# Side-chain preferences at an antibody interface with a Bet v I domain protein

The surface covered by this antibody Fv includes a helical face, a neighbouring strand and loop, and an acidic C-terminal tail. It belongs to a Bet v I/Major latex protein domain-containing protein from Dothideomycetes. All structures and binding outcomes described here come from computation, and none is measured.

Target sequence: MPFPVLFAIDGSHRHEIMLVESTDSLKALNAKISSLAADSPNCQEFMSKYKKKGGAQHITEMKVRWSTAGREAKTWPATTTVTQDNLEAVLKMVEISGIGRDVLEVKLEAGEEEGKE

Starting design: VH: EVQLVESGGGLVQPGGSLRLSCAASGFTFRNYDMNWVRQAPGKGLEWVGEISYKANFYTTHYAESVKGRFTISRDDSKNSLYLQMNSLKTEDTAVYYCARIMGPYSRRGGRPLPTSPWGQGTTVTVSS VL: DIVMTQTPLSLSVTPGQPASISCKSSQSLWLSNGKYLLNWVLQKPGQSPQRLIYELSSRASGVPDRFSGSGSGTDFTLKISRVEAEDVGVYYCMQDLDRTTFGQGTKLEIK

Predicted starting complex, target first:
Amino acid sequence: MPFPVLFAIDGSHRHEIMLVESTDSLKALNAKISSLAADSPNCQEFMSKYKKKGGAQHITEMKVRWSTAGREAKTWPATTTVTQDNLEAVLKMVEISGIGRDVLEVKLEAGEEEGKE
Amino acid sequence: EVQLVESGGGLVQPGGSLRLSCAASGFTFRNYDMNWVRQAPGKGLEWVGEISYKANFYTTHYAESVKGRFTISRDDSKNSLYLQMNSLKTEDTAVYYCARIMGPYSRRGGRPLPTSPWGQGTTVTVSS
Amino acid sequence: DIVMTQTPLSLSVTPGQPASISCKSSQSLWLSNGKYLLNWVLQKPGQSPQRLIYELSSRASGVPDRFSGSGSGTDFTLKISRVEAEDVGVYYCMQDLDRTTFGQGTKLEIK
């Protein structure tokens, strides 16, 4: 069953919302985030500074920022880097925690425009 | 322009080994998943395996027919993709293509992807 | 693995006439916030494969608009509105949602 997840692009004040499955691969998740980053008005403010560097953006890092509410600070990390090995567990924890509590944070790099010959 | 150039093919006996290379240019290689695809004589295309880019931790996946015998690696500093083939069988005889199958996921301006995401191929013949 | 099934496997067409190739996948290729990850690839005689269509219906750079892709769920179609001599070759559908897999190929010939 798909569930909503918030994500933010590093350096952005805005969150975007996407539907995920806890069994999504990193490849699938990267595709969803990248599509929204390119097209969503909620990402437009951050992405406008990359307009003149080309059309392509690529995810270089993904982590979850865990809410501190109701969690012991000594034993609960502020963030966890998302990897293929931990992705399913991370997504299930985000689902169990409840909507809007934990946020995926992504870093992007601008790339060169594709399709030039 | 995007270019992928495969090399390292040749004639090898069953049970032997070969290492294929693919040199990439014309795009930012480190930001893309890369694939090997093969085509046996007179047959269709068969995916061999993939290696993800750094942000996905260079994770590899293989077709069942080659799992345990073939290893994909990449060197982003040299813009190069590799296929190590061990314990070769006659059914591994094929032209092997290096391919960038997926384009960038996020693109502003909407320019179409190029038509040439594949190399010219290198021929591997496994025969006694 | 996602199985891709093409029909027909061979197609002989008079120049100027339309052609249609069907592709069925064993599971949905929909990426829930994105697009169908369904591609069409053409291999002309003696050449390497080349991308024609990506993300269901987007034409690759330089591909004429007589080529169009469509579909939903597990059923996809490549249409050529008017076949030309240069269109001969083998057409493959291909998914890249989960480990790339190809259809069997459809050989297009001119009558």
């Amino acid at each position: 069953m798909p569930f909503p997840v918030l994500f933010a692009i590093d350096g952005s004040h805005r969150h975007e919302i996407m539907l995920v499955e806890s069994t999504d691969s990193l490849k699938a998740l990267n595709a969803k985030i990248s599509s929204l980053a390119a097209d969503s008005p909620n990402c437009q403010e951050f992405m406008s500074k990359y307009k003149k560097k080309g059309g392509a953006q690529h995810i270089t890092e993904m982590k979850v920022r865990w809410s501190t509410a109701g969690r012991e600070a000594k034993t609960w990390p502020a963030t966890t880097t998302v990897t293929q090995d931990n992705l399913e567990a991370v997504l299930k924890m985000v689902e169990i925690s409840g909507i809007g509590r934990d946020v995926l944070e992504v870093k992007l790099e601008a790339g060169e425009e594709e399709g030039k010959e | 322009e995007v270019q992928l150039v495969e090399s390292g093919g040749g004639l090898v006996q069953p049970g032997g080994s070969l290492r294929l290379s693919c040199a990439a240019s014309g795009f930012t290689f480190r930001n893309y998943d890369m694939n090997w695809v093969r085509q046996a004589p007179g047959k269709g295309l068969e995916w061999v395996g993939e290696i993800s880019y750094k942000a996905n931790f260079y994770t590899t996946h293989y077709a069942e027919s080659v799992k345990g015998r073939f290893t994909i690696s990449r060197d982003d500093s040299k813009n190069s993709l590799y296929l190590q083939m061990n314990s070769l069988k006659t059914e591994d005889t094929a032209v092997y293509y290096c391919a960038r199958i997926m384009g960038p996921y996020s693109r502003r301006g909407g320019r179409p992807l190029p038509t040439s995401p594949w190399g010219q191929g290198t021929t591997v013949t496994v025969s006694s | 693995d996602i199985v891709m099934t093409q029909t027909p496997l061979s197609l002989s067409v008079t120049p100027g006439q339309p052609a249609s190739i069907s592709c069925k996948s064993s599971q949905s290729l929909w990426l829930s916030n994105g697009k169908y990850l369904l591609n069409w690839v053409l291999q002309k005689p003696g050449q390497s494969p080349q991308r024609l269509i990506y993300e269901l219906s987007s034409r690759a750079s330089g591909v004429p608009d007589r080529f169009s892709g469509s579909g939903s769920g597990t059923d996809f179609t490549l249409k050529i509105s008017r076949v030309e001599a240069e269109d001969v070759g083998v057409y493959y559908c291909m998914q890249d949602l989960d480990r790339t897999t190809f259809g069997q190929g459809t050989k297009l010939e001119i009558k």

The prefixes H: and L: mark the binder's heavy and light chains, and unprefixed residues belong to the target. Numbering is sequential along each chain.

## Heavy-chain CDR-H1 and CDR-H3

Variant 1 changes H:Asp33 to Tyr in CDR-H1 and H:Ser106 to Val in CDR-H3, and is predicted to be neutral. The tyrosine rests against Lys27, which the aspartate only grazes. The valine turns marginal contacts into packing with Ser34, Ala37, Ala38, Gln57 and Leu108, and adds a backbone hydrogen bond to Gln57. These extra contacts bring no clear advantage, so the starting design remains the running best.

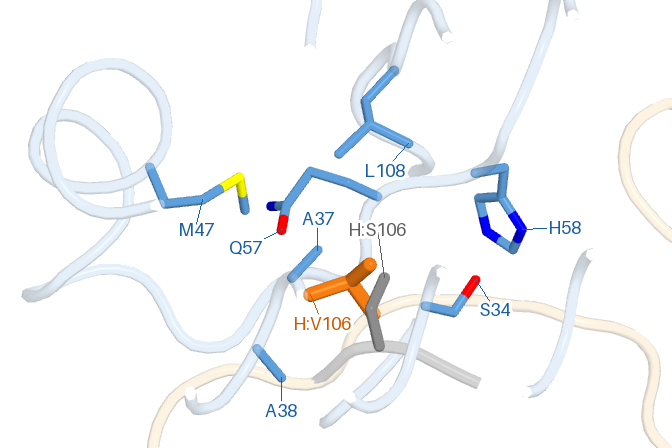
H:Ser106 to Val near Ser34, Ala38, Gln57 and Leu108, with the old side chain gray, the new one orange and target residues blue. Each close-up shows one of several predicted models, with close polar atoms joined by dashes; a bond that most other predictions lack is treated as absent in the text.

In the same loops, variant 2 combines H:Asn31 to Gly with H:Gly109 to Arg, a pair predicted to be beneficial. H:Gly31 gives up the asparagine's packing and backbone hydrogen bond with His58. H:Arg109 packs against helical Ala38 and bonds to its backbone, where glycine has no stable contact. Elsewhere, H:Phe27 and H:Thr28 engage the tail, while H:Glu50 loses its salt bridge to Lys27. The longer reach of arginine may help, but neither substitution is tested alone. Both pass into the new running best.

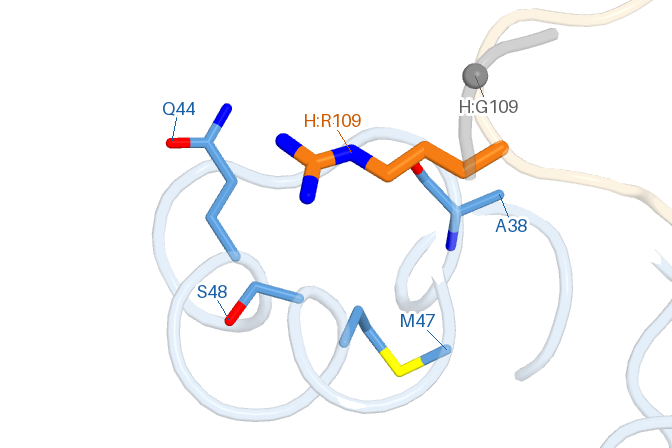
H:Gly109 to Arg near Ala38, Gln44, Met47 and Ser48, with the old binder laid onto the new pose.

Variant 3 changes H:Phe27 to Ile, H:Gly31 to Ile and H:Arg107 to Ser. It is predicted to be strongly deleterious and is dropped. In the running best, H:Phe27 lies against Glu114 and bonds through its backbone to Glu112, while H:Gly31 skims His58 and H:Arg107 brushes residues including Asp39. The variant cannot be placed reliably on the target, so lost aromatic packing and lost positive charge are only possible explanations.

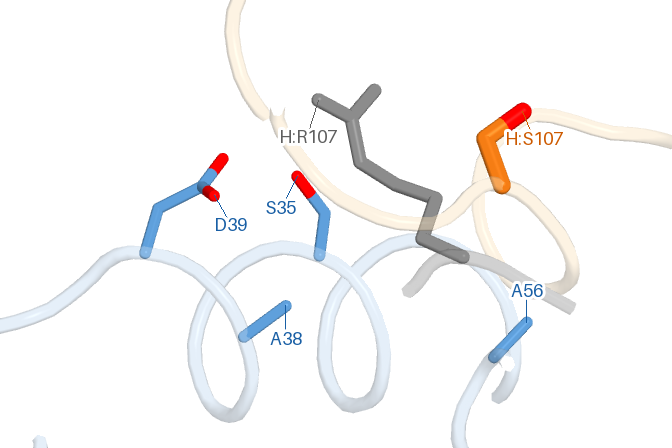
H:Arg107 to Ser beside Ser35, Ala38, Asp39 and Ala56.

The single CDR-H1 substitution in variant 4, H:Thr28 to Asn, is predicted to be deleterious. Threonine sits against Gly111 and hydrogen-bonds to the Glu112 backbone, whereas asparagine makes only glancing contact with His58 and Gly111. The short, branched hydroxyl side chain probably fits the tail's backbone better than an amide, and it is retained.

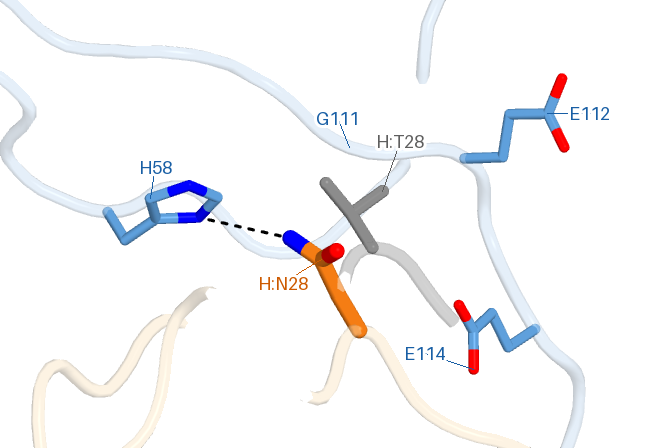
H:Thr28 to Asn with His58, Gly111, Glu112 and Glu114.

## CDR-L1 and the heavy-chain loops around the helical face

Variant 5 alters CDR-L1 with L:Leu31 to Val and L:Ser32 to Glu, and the predicted effect is strongly deleterious. The leucine packs against Ala28 and Lys32, and the serine hydrogen-bonds to Lys32. Glutamate could in principle pair with that lysine, yet no dependable complex emerges. Valine may be too short, or glutamate poorly accommodated. Neither is kept.

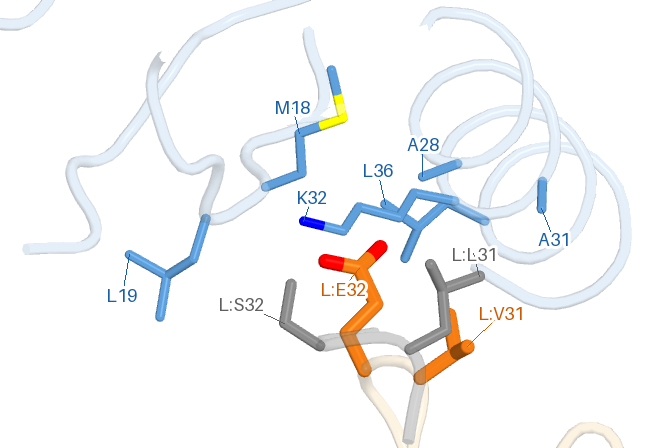
L:Leu31 to Val and L:Ser32 to Glu near Leu19, Ala28, Ala31 and Lys32.

H:Arg100 to Ala in CDR-H3 and L:Asn33 to Asp in CDR-L1 make up variant 6, which is predicted to be severely deleterious and is discarded. Alanine cannot reproduce the arginine's salt bridge to Glu114, and aspartate replaces a neutral residue resting on Lys32. Both make the binder more negative, which may suit the acidic tail poorly, although the variant's placement is too uncertain to show new contacts.

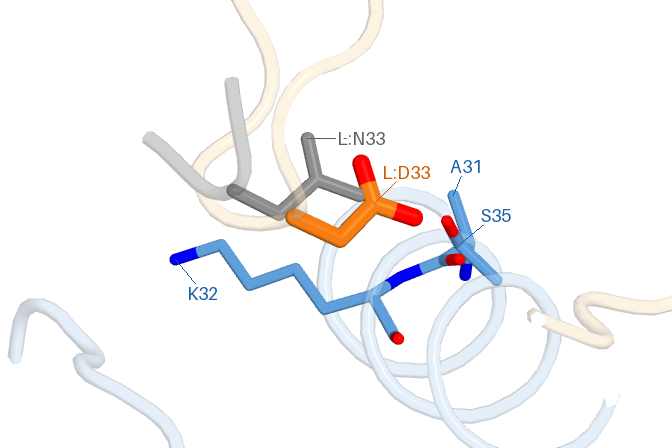
L:Asn33 to Asp near Ala31, Lys32 and Ser35, with the variant laid onto the earlier design's pose.

Variant 7 changes H:Tyr53 to Leu in CDR-H2 and H:Thr115 to Asn in CDR-H3, with a strongly deleterious predicted result. The tyrosine packs against strand residue Ile59 and bonds to its backbone, while the threonine's backbone bonds to Glu117. Leucine has neither ring nor hydroxyl, a plausible cost, but the model offers no trustworthy arrangement in which to check this. The running best stands.

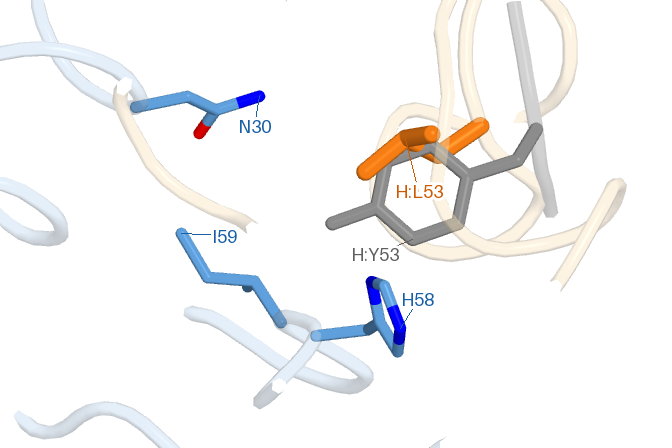
H:Tyr53 to Leu beside Asn30, His58 and Ile59.

Variant 8 carries H:Phe27 to Arg, H:Phe57 to Leu and L:Lys35 to Arg. Together they are predicted to be highly deleterious, and none is retained. H:Phe27 contacts the tail, H:Phe57 in CDR-H2 lies on Val82 and Thr83, and L:Lys35 in CDR-L1 scarcely reaches Ser35. The new contacts are unresolved. Variant 3 also removes H:Phe27, which suggests a role for its ring without isolating one.

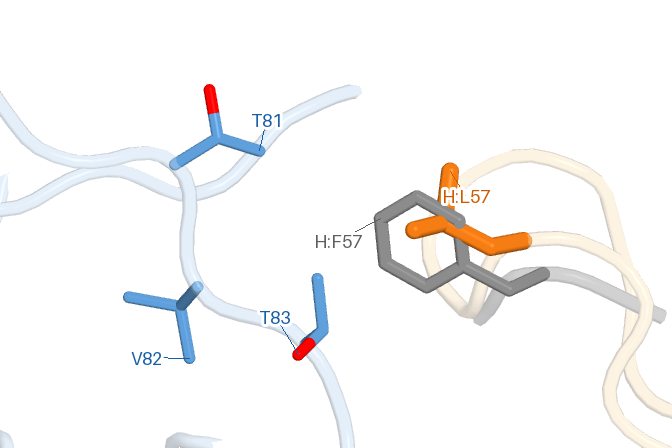
H:Phe57 to Leu next to Thr81, Val82 and Thr83.

L:Ser32 to Phe, alone in variant 9, is predicted to be beneficial. A hydrogen bond to Lys32 gives way to packing against Lys32, Ser35 and Leu36. In this background, covering nonpolar parts of the helix appears to outweigh the lost bond. This variant becomes the running best.

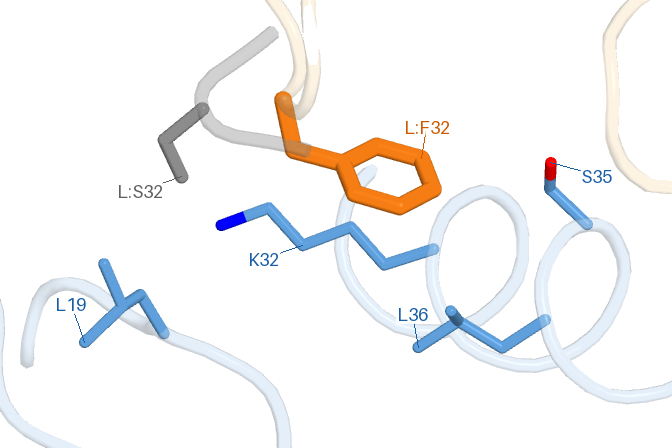
L:Ser32 to Phe with Leu19, Lys32, Ser35 and Leu36.

## The acidic tail, central loop and flanking helices

Variant 10 changes H:Asn56 to Asp, H:Arg100 to Lys and H:Arg109 to Lys, and is predicted to be strongly deleterious. In CDR-H2, H:Asp56 still touches Leu26 but loses the hydrogen bond to Asn30. H:Lys100 preserves the Glu114 salt bridge, whereas H:Lys109 loses the arginine's hold on Ala38 and Asp39. Similar size or charge thus need not preserve hydrogen-bond geometry. The cost cannot be assigned to one substitution, and all are dropped.

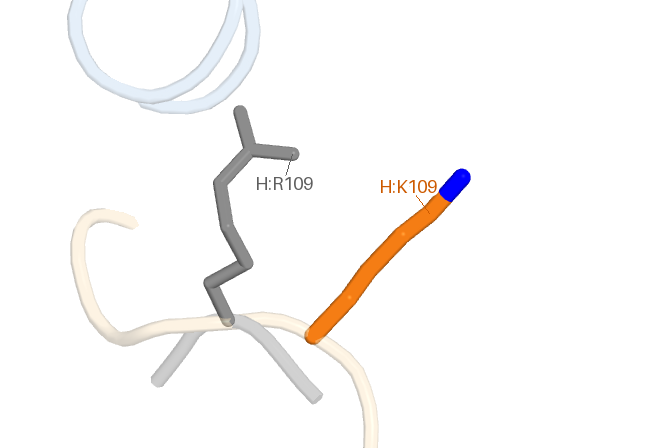
H:Arg109 to Lys, with the old binder laid onto the new pose and no target residue near enough to draw.

For variant 11, H:Arg100 to His with H:Arg108 to Gln, the predicted effect is deleterious. Histidine loses the salt bridge to Glu114. Glutamine stays against loop residues Gly55 and Ala56, but lacks the arginine's bond to the Gly54 backbone and its salt bridge to Glu113. A new bridge between L:Asp96 and Lys27 apparently does not offset the reduced pairing with the tail, and the running best is unchanged.

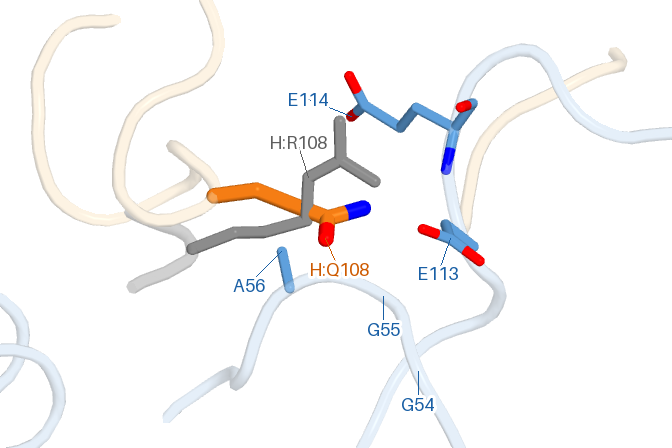
H:Arg108 to Gln among Gly54, Gly55, Ala56, Glu113 and Glu114.

Variant 12 combines H:Pro104 to Leu, H:Tyr105 to Arg and L:Leu31 to Phe. It is predicted to be severely deleterious and is set aside. All three original residues meet Ala31 on the helix, with the tyrosine also reaching Asn30 and the leucine Ala28 and Lys32. No reliable binding mode is found. Crowding around the small alanine, or losing proline's constraint on CDR-H3, could be responsible.

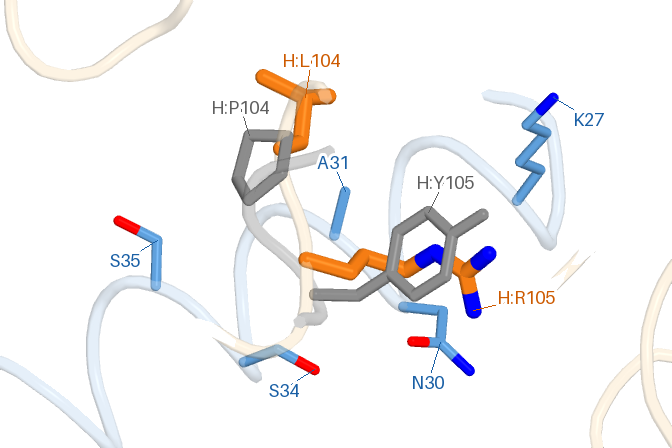
H:Pro104 to Leu and H:Tyr105 to Arg near Lys27, Asn30, Ala31 and Ser34.

Variant 13 combines H:Phe57 to Asp, H:Tyr105 to Ala and H:Arg109 to Val. It is predicted to be beneficial and becomes the running best. Where the phenylalanine lies on Thr83, aspartate meets Gln84 and bonds to its backbone. Alanine largely relinquishes the tyrosine's packing on Asn30 and Ala31. Valine exchanges Ala38 and Asp39 for Met47 and Lys51, whose long side chains offer nonpolar surface. H:Asp33 also gains a salt bridge to Lys27, and H:Tyr53 a hydrogen bond to Asn30, so the benefit may reflect a broader resettling of the interface.

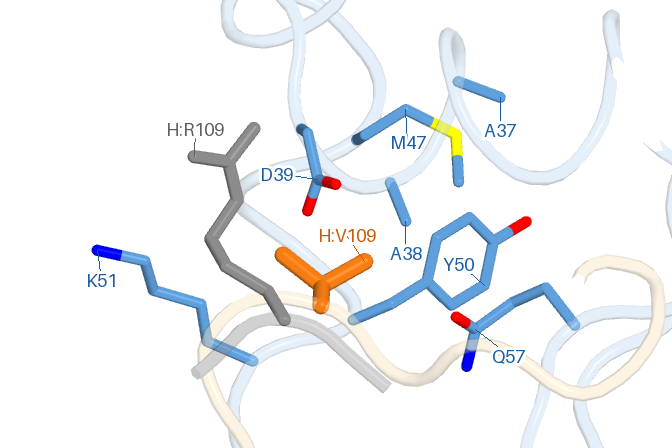
H:Arg109 to Val with Ala38, Asp39, Met47, Tyr50 and Lys51.

Variant 14, L:Phe32 to Ser, is predicted to be beneficial and is carried forward. Serine trades packing on Lys32, Ser35 and Leu36 for hydrogen bonds to Lys32 and the Leu19 backbone, while L:Asn33 settles against Lys32 and H:Arg107 against Ala38. Because this reverses variant 9, the preference here may depend on the intervening heavy-chain substitutions.

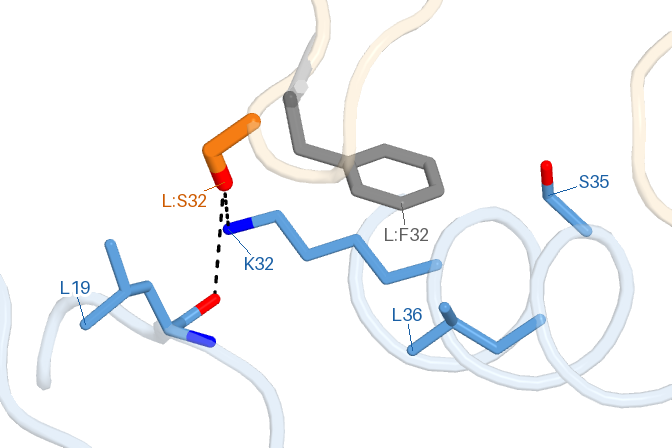
L:Phe32 to Ser with Leu19, Lys32, Ser35 and Leu36.

In variant 15, H:Arg100 to His alone is predicted to be strongly deleterious. The Glu114 salt bridge disappears, and histidine finds no stable partner. H:Gly31 and H:Tyr32 also lose contacts with His58, as does H:Asn56 with Lys27. Histidine is shorter and mostly uncharged at neutral pH, so it probably cannot secure the tail. Arginine is retained.

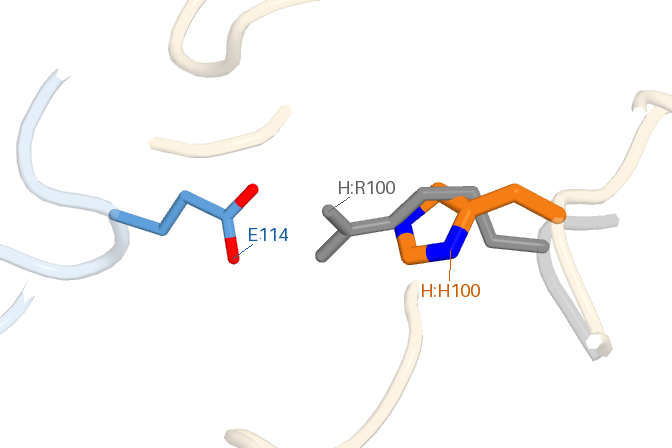
H:Arg100 to His beside Glu114.

## The interface as a whole

Variant 14 is the best design overall and is predicted to be far better than the start. It differs from the start by H:Asn31 to Gly, H:Phe57 to Asp, H:Tyr105 to Ala and H:Gly109 to Val.

Final design: VH: EVQLVESGGGLVQPGGSLRLSCAASGFTFRGYDMNWVRQAPGKGLEWVGEISYKANDYTTHYAESVKGRFTISRDDSKNSLYLQMNSLKTEDTAVYYCARIMGPASRRVGRPLPTSPWGQGTTVTVSS VL: DIVMTQTPLSLSVTPGQPASISCKSSQSLWLSNGKYLLNWVLQKPGQSPQRLIYELSSRASGVPDRFSGSGSGTDFTLKISRVEAEDVGVYYCMQDLDRTTFGQGTKLEIK

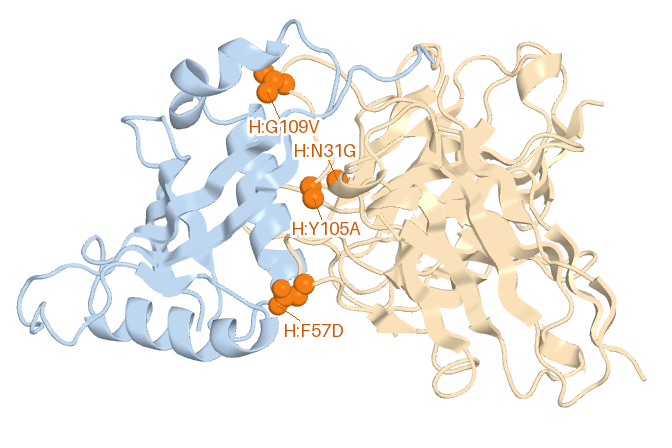
The final complex, with the target pale blue, the binder pale orange and side chains that differ from the start as orange spheres.

The predictions favor a binder that holds the acidic tail, with H:Arg100 pairing with Glu114 and H:Thr28 bonding to the Glu112 backbone. Single substitutions support both preferences. Evidence from combined substitutions is less direct, but favors aromatic H:Phe27 and cationic H:Arg108 at the tail, the ring and hydroxyl of H:Tyr53 on the strand, and the neutral amide of H:Asn56 at Asn30. On the helix it favors the modest nonpolar side chains of H:Pro104 and L:Leu31.

Polar H:Asp57, small H:Ala105 and nonpolar H:Val109 are favored as a set, and alongside them L:Ser32 is preferred to phenylalanine. The predictions argue against removing the arginines that face the tail, adding bulk around target Ala31, or assuming that a chemically similar side chain will keep an existing hydrogen bond.